Side-chain swaps in a minibinder against ribonuclease VapC

The starting design is an 84-residue helical minibinder that sits against a largely helical face of the bacterial ribonuclease VapC. All structures and binding effects described here are computed rather than measured, and may be mistaken.

Target sequence: MRAYLDSDILIWHLRGEIRALDFIRSLQDSHAYALWIGALQRAEIIFFMRPSEEADTLLFLSEFKTAPVDQVIVDEAGSLYRRWRPSHGIDINDAILAATVMRTGGTLFTLNSKHYPMPGIVVKKAW

Starting design: QRHWFVVAIVTHMYKHKLKNMRKASAAARRRAASLLKKLIKIEKKVKKVEDDGDDDDEEAARESSALLKEFYSLAREFRAAERQ

This is the structural model for those sequences.
Amino acid sequence: MRAYLDSDILIWHLRGEIRALDFIRSLQDSHAYALWIGALQRAEIIFFMRPSEEADTLLFLSEFKTAPVDQVIVDEAGSLYRRWRPSHGIDINDAILAATVMRTGGTLFTLNSKHYPMPGIVVKKAW
Amino acid sequence: QRHWFVVAIVTHMYKHKLKNMRKASAAARRRAASLLKKLIKIEKKVKKVEDDGDDDDEEAARESSALLKEFYSLAREFRAAERQ
Repeated sequence: MRAYLDSDILIWHLRGEIRALDFIRSLQDSHAYALWIGALQRAEIIFFMRPSEEADTLLFLSEFKTAPVDQVIVDEAGSLYRRWRPSHGIDINDAILAATVMRTGGTLFTLNSKHYPMPGIVVKKAW
Repeated sequence: QRHWFVVAIVTHMYKHKLKNMRKASAAARRRAASLLKKLIKIEKKVKKVEDDGDDDDEEAARESSALLKEFYSLAREFRAAERQ
């Protein structure tokens, strides 16, 4: 089964947060998950890494598969964004990640589960 | 501190990759296991260097950089063995 990690978990790990390390290790130890990220969550890390961080960051990200975004996912995400933006303040990256998880199946792990109220996805708070 | 977090999680993931090399040859599995032992040793050295060093320790920074270069090289060899 796919475990999708939201960028907040990955960013905390790169900043040295032990709870993120323990969480990622627990997913591997469960034997239940393959580790995945959304394309835009990967972009949030790649676009803003400093040159001194590049080797570590790319090594870390090499342990995750990245789900592509196609037109169908974008159109579904647009519907989610229009539906849930007014009540829950989700952004475009949240909507695209939610649509991605709906298409592929799996569990979405995040620190901000309130941004994923949609029926049809399994969302869990990481810690 | 920061480098250790990356090498620690990568080393942990490679333990799972080794366990899942059911279709690999016995020689490939032995090579991967040998490489993993070296990676674990480097991970422990990185942690000690980062735990013991401070911002002004140029010798610690050079040691950490050398350890990381070795880690990256061995990690590439591990991935190559995994493909066999």

The binder's helix 1 supplies most of the interface. Its W4, F5 and I9 gather around target L21, while V6 and V10 lie against target L59. Farther along, binder H12 and H16 hydrogen-bond to target D29, and K17 forms a salt bridge with target E63. Helix 3 adds F71 and Y72 against target L59. Binder Y72 also hydrogen-bonds to target D56, as does H3 in the binder's N-terminal loop. Each variant below carries one swap and is compared with the parent, meaning the best design so far.

1. V10H, in helix 1, lowers predicted affinity, and the parent stays. Valine rests against target L59, whereas the histidine variant cannot be placed reliably on the target. A larger, more polar ring probably fits poorly beside that leucine.

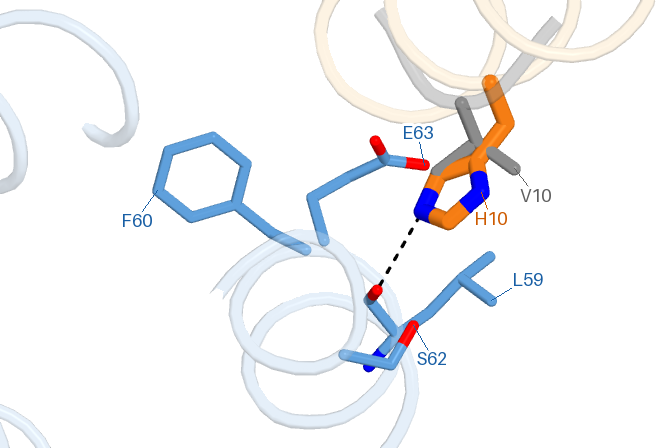
V10H, with the old side chain in gray, the new one in orange, and target L59, F60, S62 and E63 in blue. Each close-up shows one of several predicted models, with close polar atoms joined by dashes; the text follows the consensus of the predictions, so the two can differ.

2. With F71L in helix 3, the design is expected to be a weaker binder, so the swap is dropped. The phenylalanine meets target L59, and no dependable binding arrangement emerges with leucine. Both are hydrophobic, which suggests that the ring's reach or broad face matters.

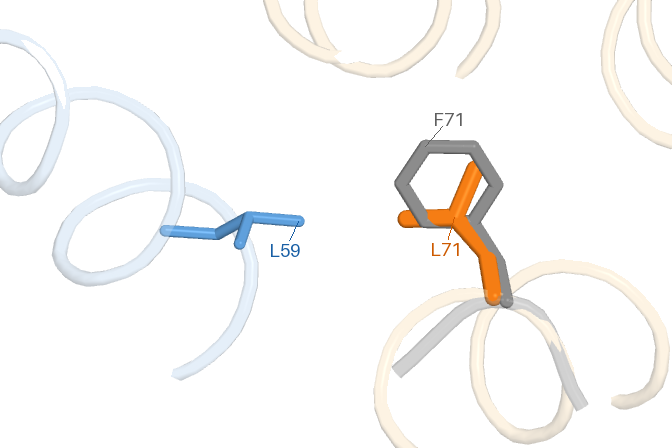
The F71L swap beside target L59.

3. Predicted affinity falls with V6M in helix 1, and valine is kept. It nestles among target D56, L59 and F60. The variant's placement is uncertain, but a long, flexible methionine may be hard to accommodate where a compact, branched side chain sits.

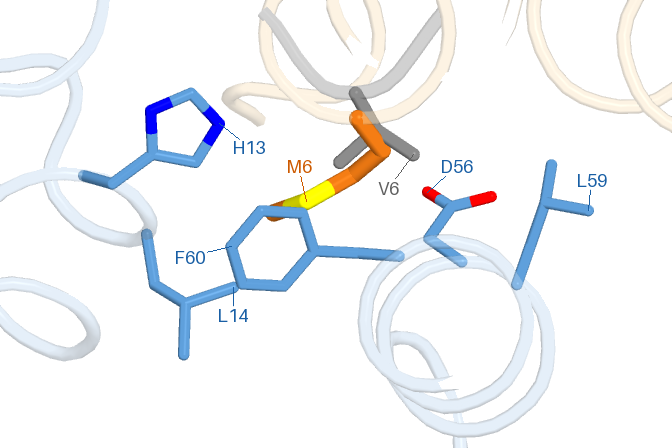
V6M among target H13, L14, D56, L59 and F60.

4. R2L, in the N-terminal loop, is expected to give a weaker binder and is set aside. The arginine has no consistent partner on the target, and the leucine variant has no trustworthy placement. The swap removes a positive charge, but the contacts do not explain the result.

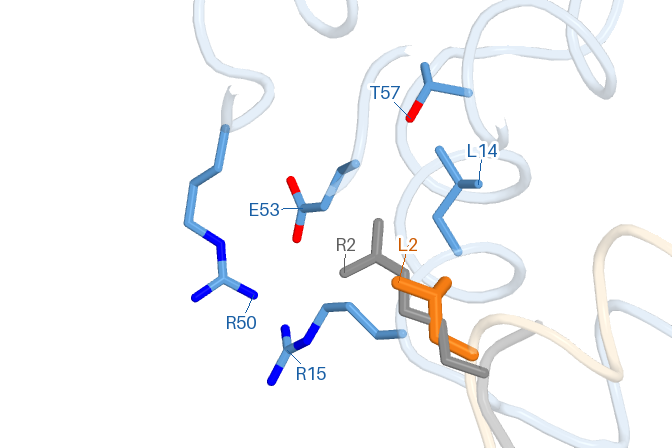
R2L with target L14, R15, R50, E53 and T57.

5. F5Y, in helix 1, leaves predicted affinity about level, so the parent is unchanged. Phenylalanine lies across target H13, G16, E17, I18 and L21. Tyrosine still touches G16, I18 and L21 and adds a hydrogen bond to the G16 backbone, but gives up H13 and E17. The new bond may roughly offset the lost contact.

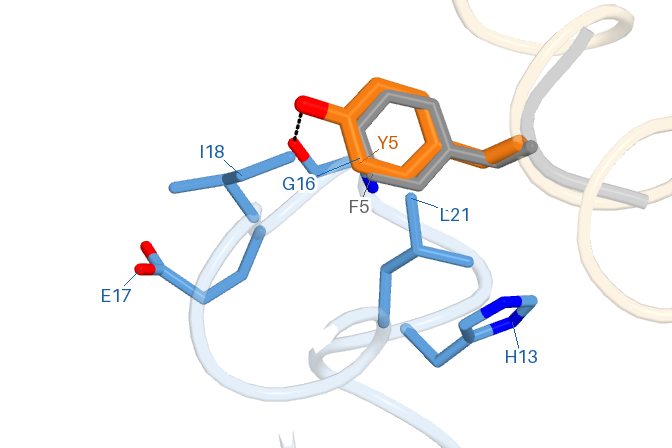
F5Y alongside target H13, G16, E17, I18 and L21.

6. The helix 3 swap L68Y reduces predicted affinity and is not kept. Leucine only grazes target D56, and with tyrosine the modelled complex is uncertain. The hydroxyl-bearing ring may be awkward to fit into this parent's interface, though no contact shows why.

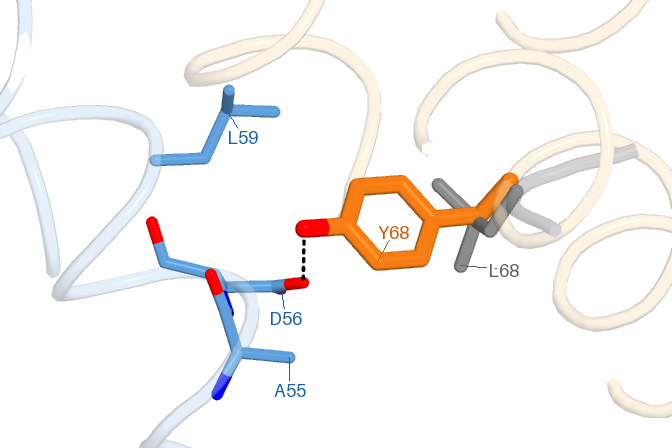
L68Y near target A55, D56 and L59.

7. E43P, in helix 2, is expected to make a weaker binder, and glutamate stays. It brushes target R25, while the proline variant finds no clear position on the target. Proline lacks the backbone NH that a helix uses for hydrogen bonding, so it may distort the binder as well as remove a negative charge near the arginine.

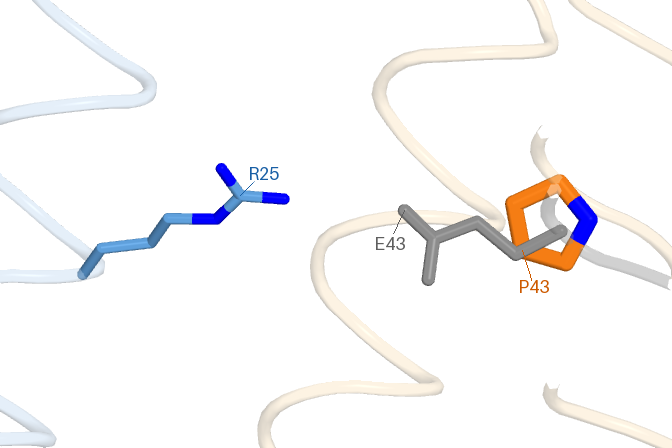
The E43P swap with target R25.

8. Predicted affinity drops with Y72F in helix 3, so the parent stands. Tyrosine leans on target A55 and L59 and hydrogen-bonds to D56. Phenylalanine lacks the hydroxyl for that bond, a plausible cost in this parent, although the variant's own contacts cannot be read with confidence.

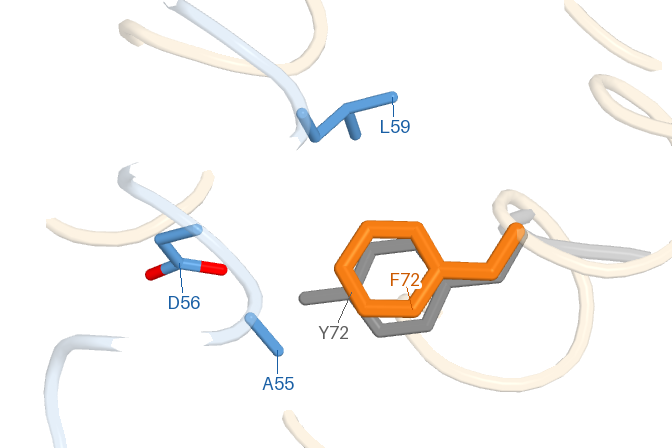
Y72F next to target A55, D56 and L59.

9. The loop variant H3N is expected to be a weaker binder and is discarded. Histidine both lies against target D56 and hydrogen-bonds to it. Asparagine can also donate hydrogen bonds, yet gives no reliable complex, so it may lack the reach or shape needed here.

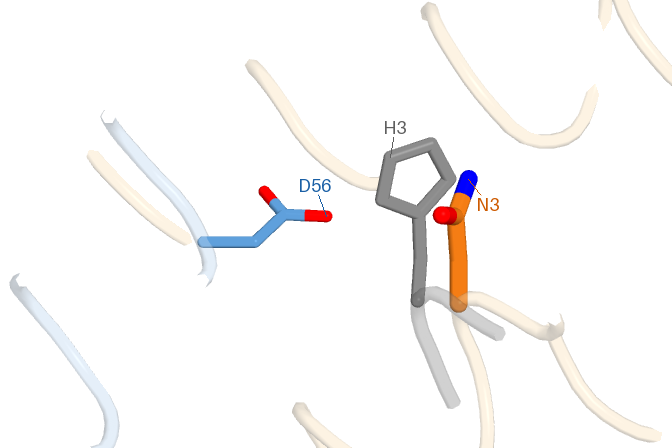
The H3N swap beside target D56.

10. With F5N in helix 1, predicted affinity rises sharply, and the variant becomes the parent. Where phenylalanine spreads across target H13, G16, E17, I18 and L21, asparagine sits against H13 and G16 and hydrogen-bonds with H13, including its backbone. Elsewhere, binder Q1 gains contact with target L14 and E53 and a hydrogen bond to T57. A likely reading is that this patch, where a target helix gives way to a loop, exposes backbone groups that a small amide satisfies better than an aromatic ring does.

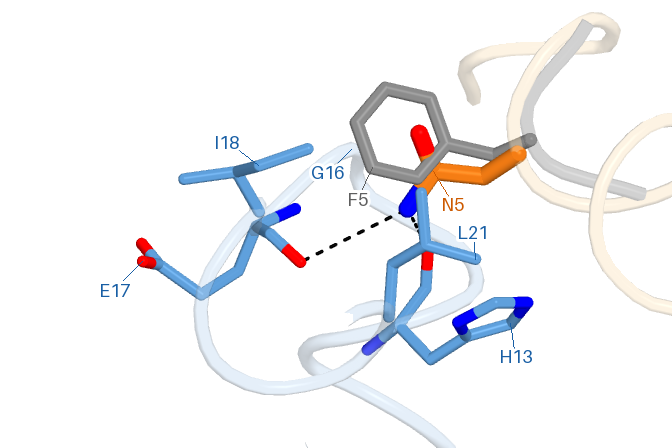
F5N with target H13, G16, E17, I18 and L21.

11. Y14L, in helix 1, is expected to yield a much weaker binder, so tyrosine remains. In the parent it only skims target E63, and the leucine variant cannot be positioned with confidence. So slight a contact does not explain so large a loss. The tyrosine might instead support the binder's own fold.

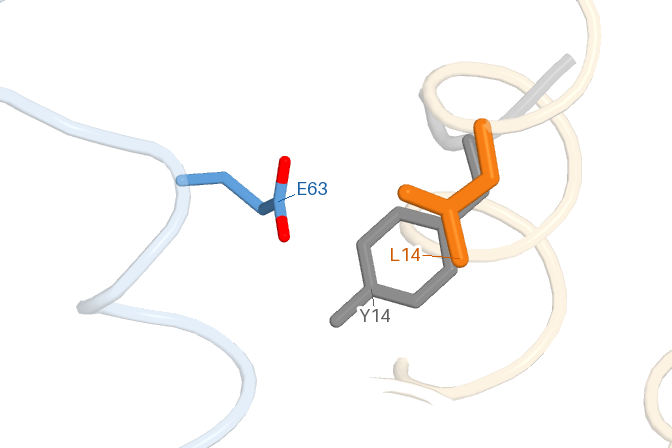
The Y14L swap near target E63.

12. Predicted affinity hardly moves with F71Y in helix 3, and the parent is retained. Tyrosine meets target L59 just as phenylalanine does. The shared ring seems to do the work, with the hydroxyl making little difference.

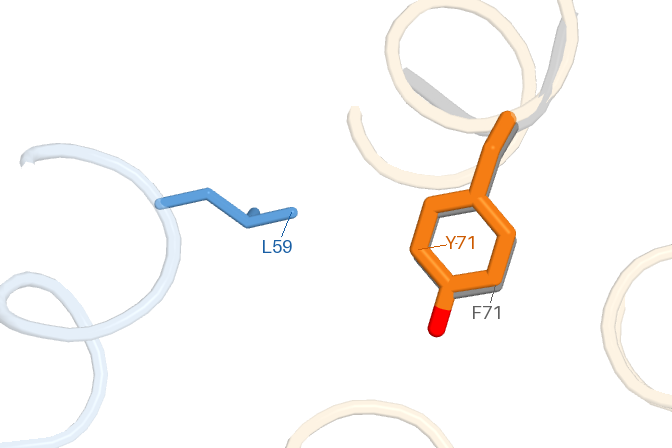
F71Y shown with target L59.

13. F71L, now made in the parent carrying F5N, sends predicted affinity down steeply and is again dropped. The parent's ring touches target L59, and the leucine variant once more has no settled placement. Since tyrosine is tolerated and leucine loses in both backgrounds, the position appears to need an aromatic side chain.

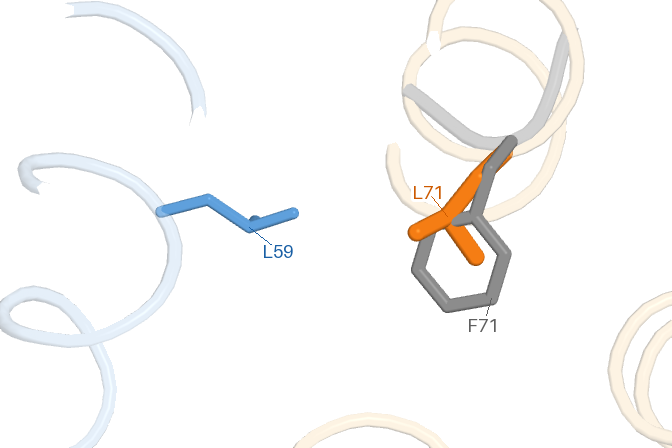
F71L shown with target L59.

14. I9S, in helix 1, is expected to make a much stronger binder and is carried forward. Isoleucine touches target H13, L21, I24, R25 and F60. Serine keeps the F60 contact and hydrogen-bonds to H13. Binder N5 gains a further hydrogen bond to H13, and both N5 and A8 now reach target L21, while binder H3 and V6 lose their packing against D56 and F60, respectively. The smaller side chain may let helix 1 settle so that its polar groups engage target H13, which would explain why giving up broad hydrophobic contact pays off.

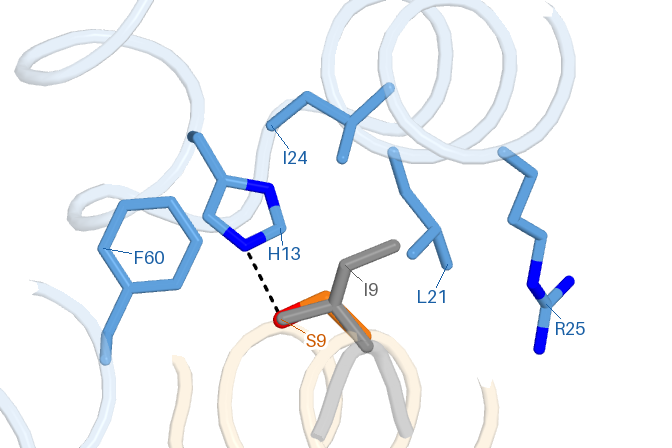
I9S among target H13, L21, I24, R25 and F60.

15. Predicted affinity falls a long way with V6A in helix 1, and the swap is rejected. Alanine touches target D56 as valine does, and binder H3 regains its packing there. However, binder W4 loses target I18, and N5 loses a hydrogen bond to target H13. Given that methionine also fares worse, valine may be the size that holds this end of the helix in register.

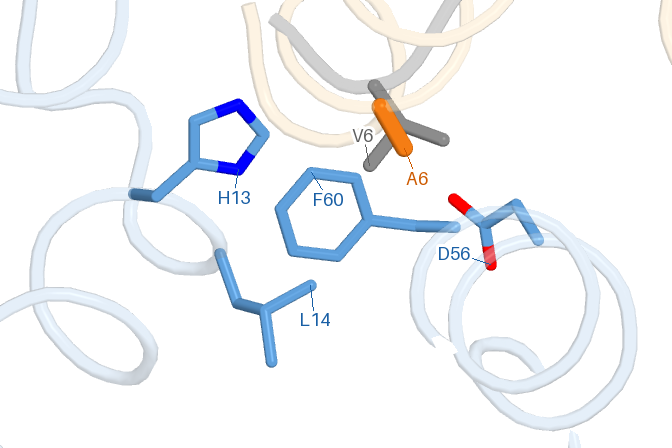
V6A with target H13, L14, D56 and F60.

16. L68F, in helix 3, raises predicted affinity and joins the parent. Leucine has no persistent target contact at this stage, whereas phenylalanine lies across target A55, D56 and L59. Binder Q1 and H3 gain packing against D56, and V6 against F60, although N5 loses target L21 and Y72 loses D56. The ring probably fills space that leucine leaves open. The earlier loss with tyrosine could reflect its hydroxyl or the different parent, and these variants cannot separate the two.

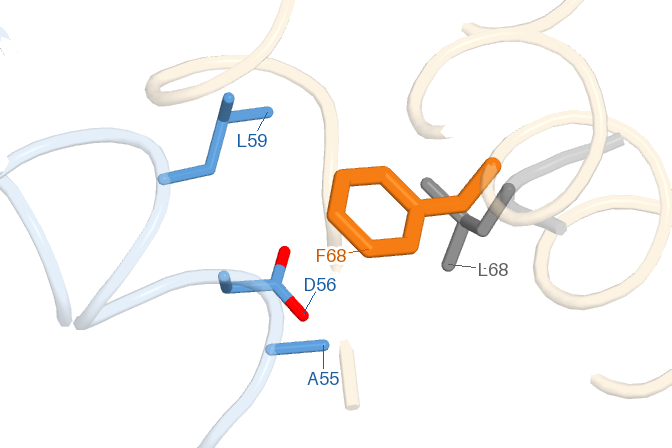
L68F alongside target A55, D56 and L59.

17. The N-terminal variant Q1I is expected to bind about as well as the parent and is not adopted. Glutamine touches target E53 and D56. Isoleucine keeps only E53, while binder R79 picks up a hydrogen bond to target S62. These changes may balance, or the end of the chain may simply contribute little.

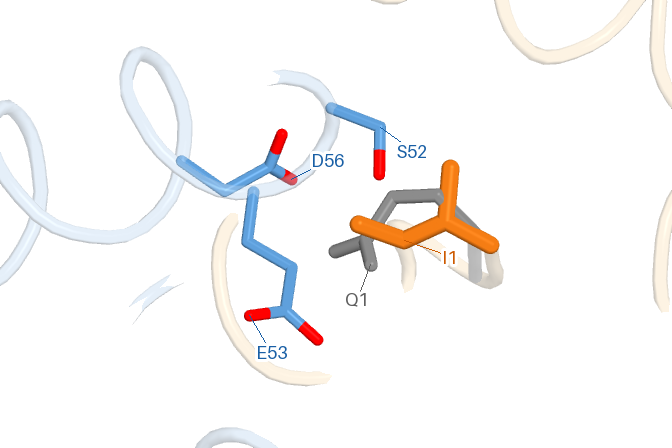
Q1I near target S52, E53 and D56.

18. With V10T in helix 1, predicted affinity is essentially unchanged, and valine stays. Threonine preserves the contact with target L59. Binder N5 gains target L21, V6 gains L59, and the S9 backbone hydrogen-bonds to Q28. In exchange, binder S9 and M13 lose target F60, and K17 loses its salt bridge with E63. Threonine has nearly the shape of valine and histidine does not, so size seems to matter more here than strict hydrophobicity.

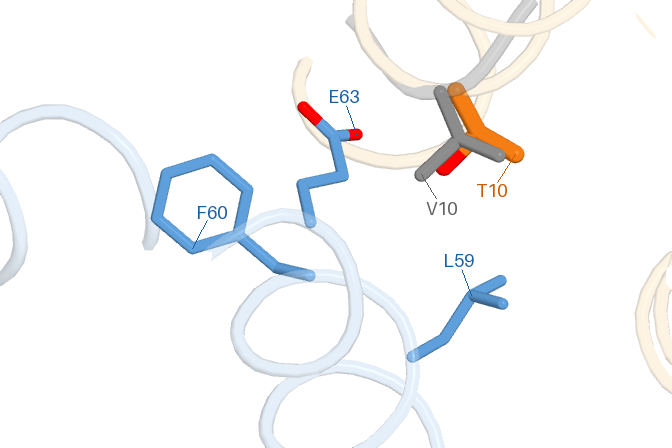
V10T beside target L59, F60 and E63.

19. Y72E, in helix 3, makes no clear difference to predicted affinity, so the parent is kept. Tyrosine rests on target A55 and L59, while glutamate makes only glancing contact with A55. This contrasts with the loss from Y72F, but that swap was made in a parent where Y72 hydrogen-bonds to target D56. That bond is now absent and binder F68 covers the same patch, which may make position 72 less important.

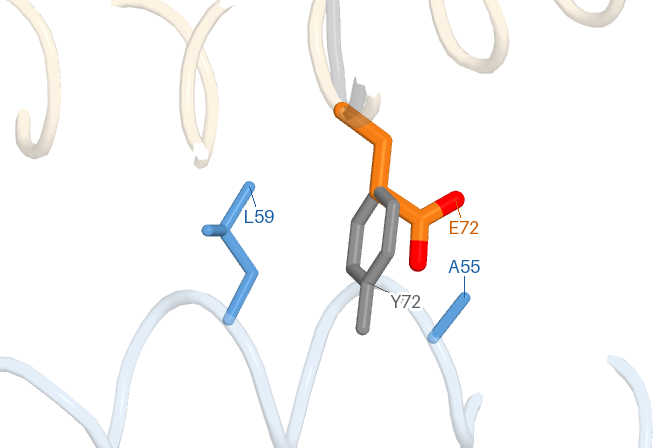
Y72E with target A55 and L59.

The best design overall is variant 16, which combines F5N, I9S and L68F. It is expected to be a much stronger binder than the starting design, and its interface is modelled with confidence.

Final design: QRHWNVVASVTHMYKHKLKNMRKASAAARRRAASLLKKLIKIEKKVKKVEDDGDDDDEEAARESSALFKEFYSLAREFRAAERQ

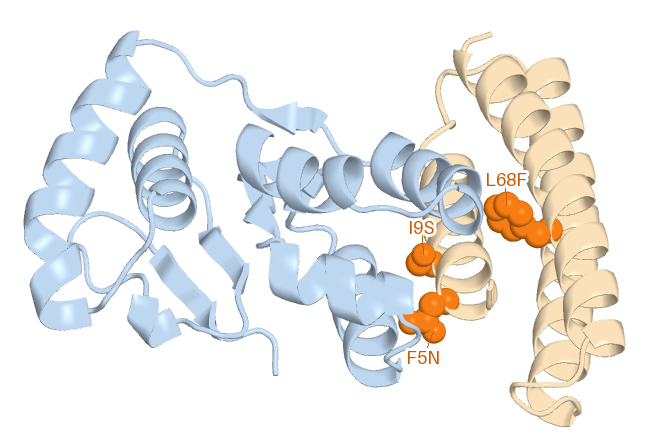
The whole final complex, with the target in pale blue, the binder in pale orange, and the side chains changed by F5N, I9S and L68F as orange spheres.

Against this face of VapC, the predictions favor small polar side chains around target H13. Binder N5 hydrogen-bonds to that histidine and to the backbone of target H13 and E17, while S9 also bonds to H13. Each is strongly preferred over the larger hydrophobic residue it replaces.

Along the target helix bearing A55, D56, L59 and F60, the predictions favor closely matched shapes: valine at binder position 6, valine or threonine at 10, phenylalanine at 68, and an aromatic ring at 71. Histidine is preferred to asparagine at position 3, where it bonds to target D56. Around these, the final model pairs binder H12 with target D29, K17 with target E63, and E43 with target R25. Binder position 1 appears tolerant, as does 72 in the final background.

The predictions argue against lengthening or trimming binder V6, placing a bulky histidine at 10, putting leucine at 71, or introducing proline at 43. They also favor keeping binder R2 and Y14, whose replacement by leucine lowers predicted affinity even though they make little or no steady contact with the target.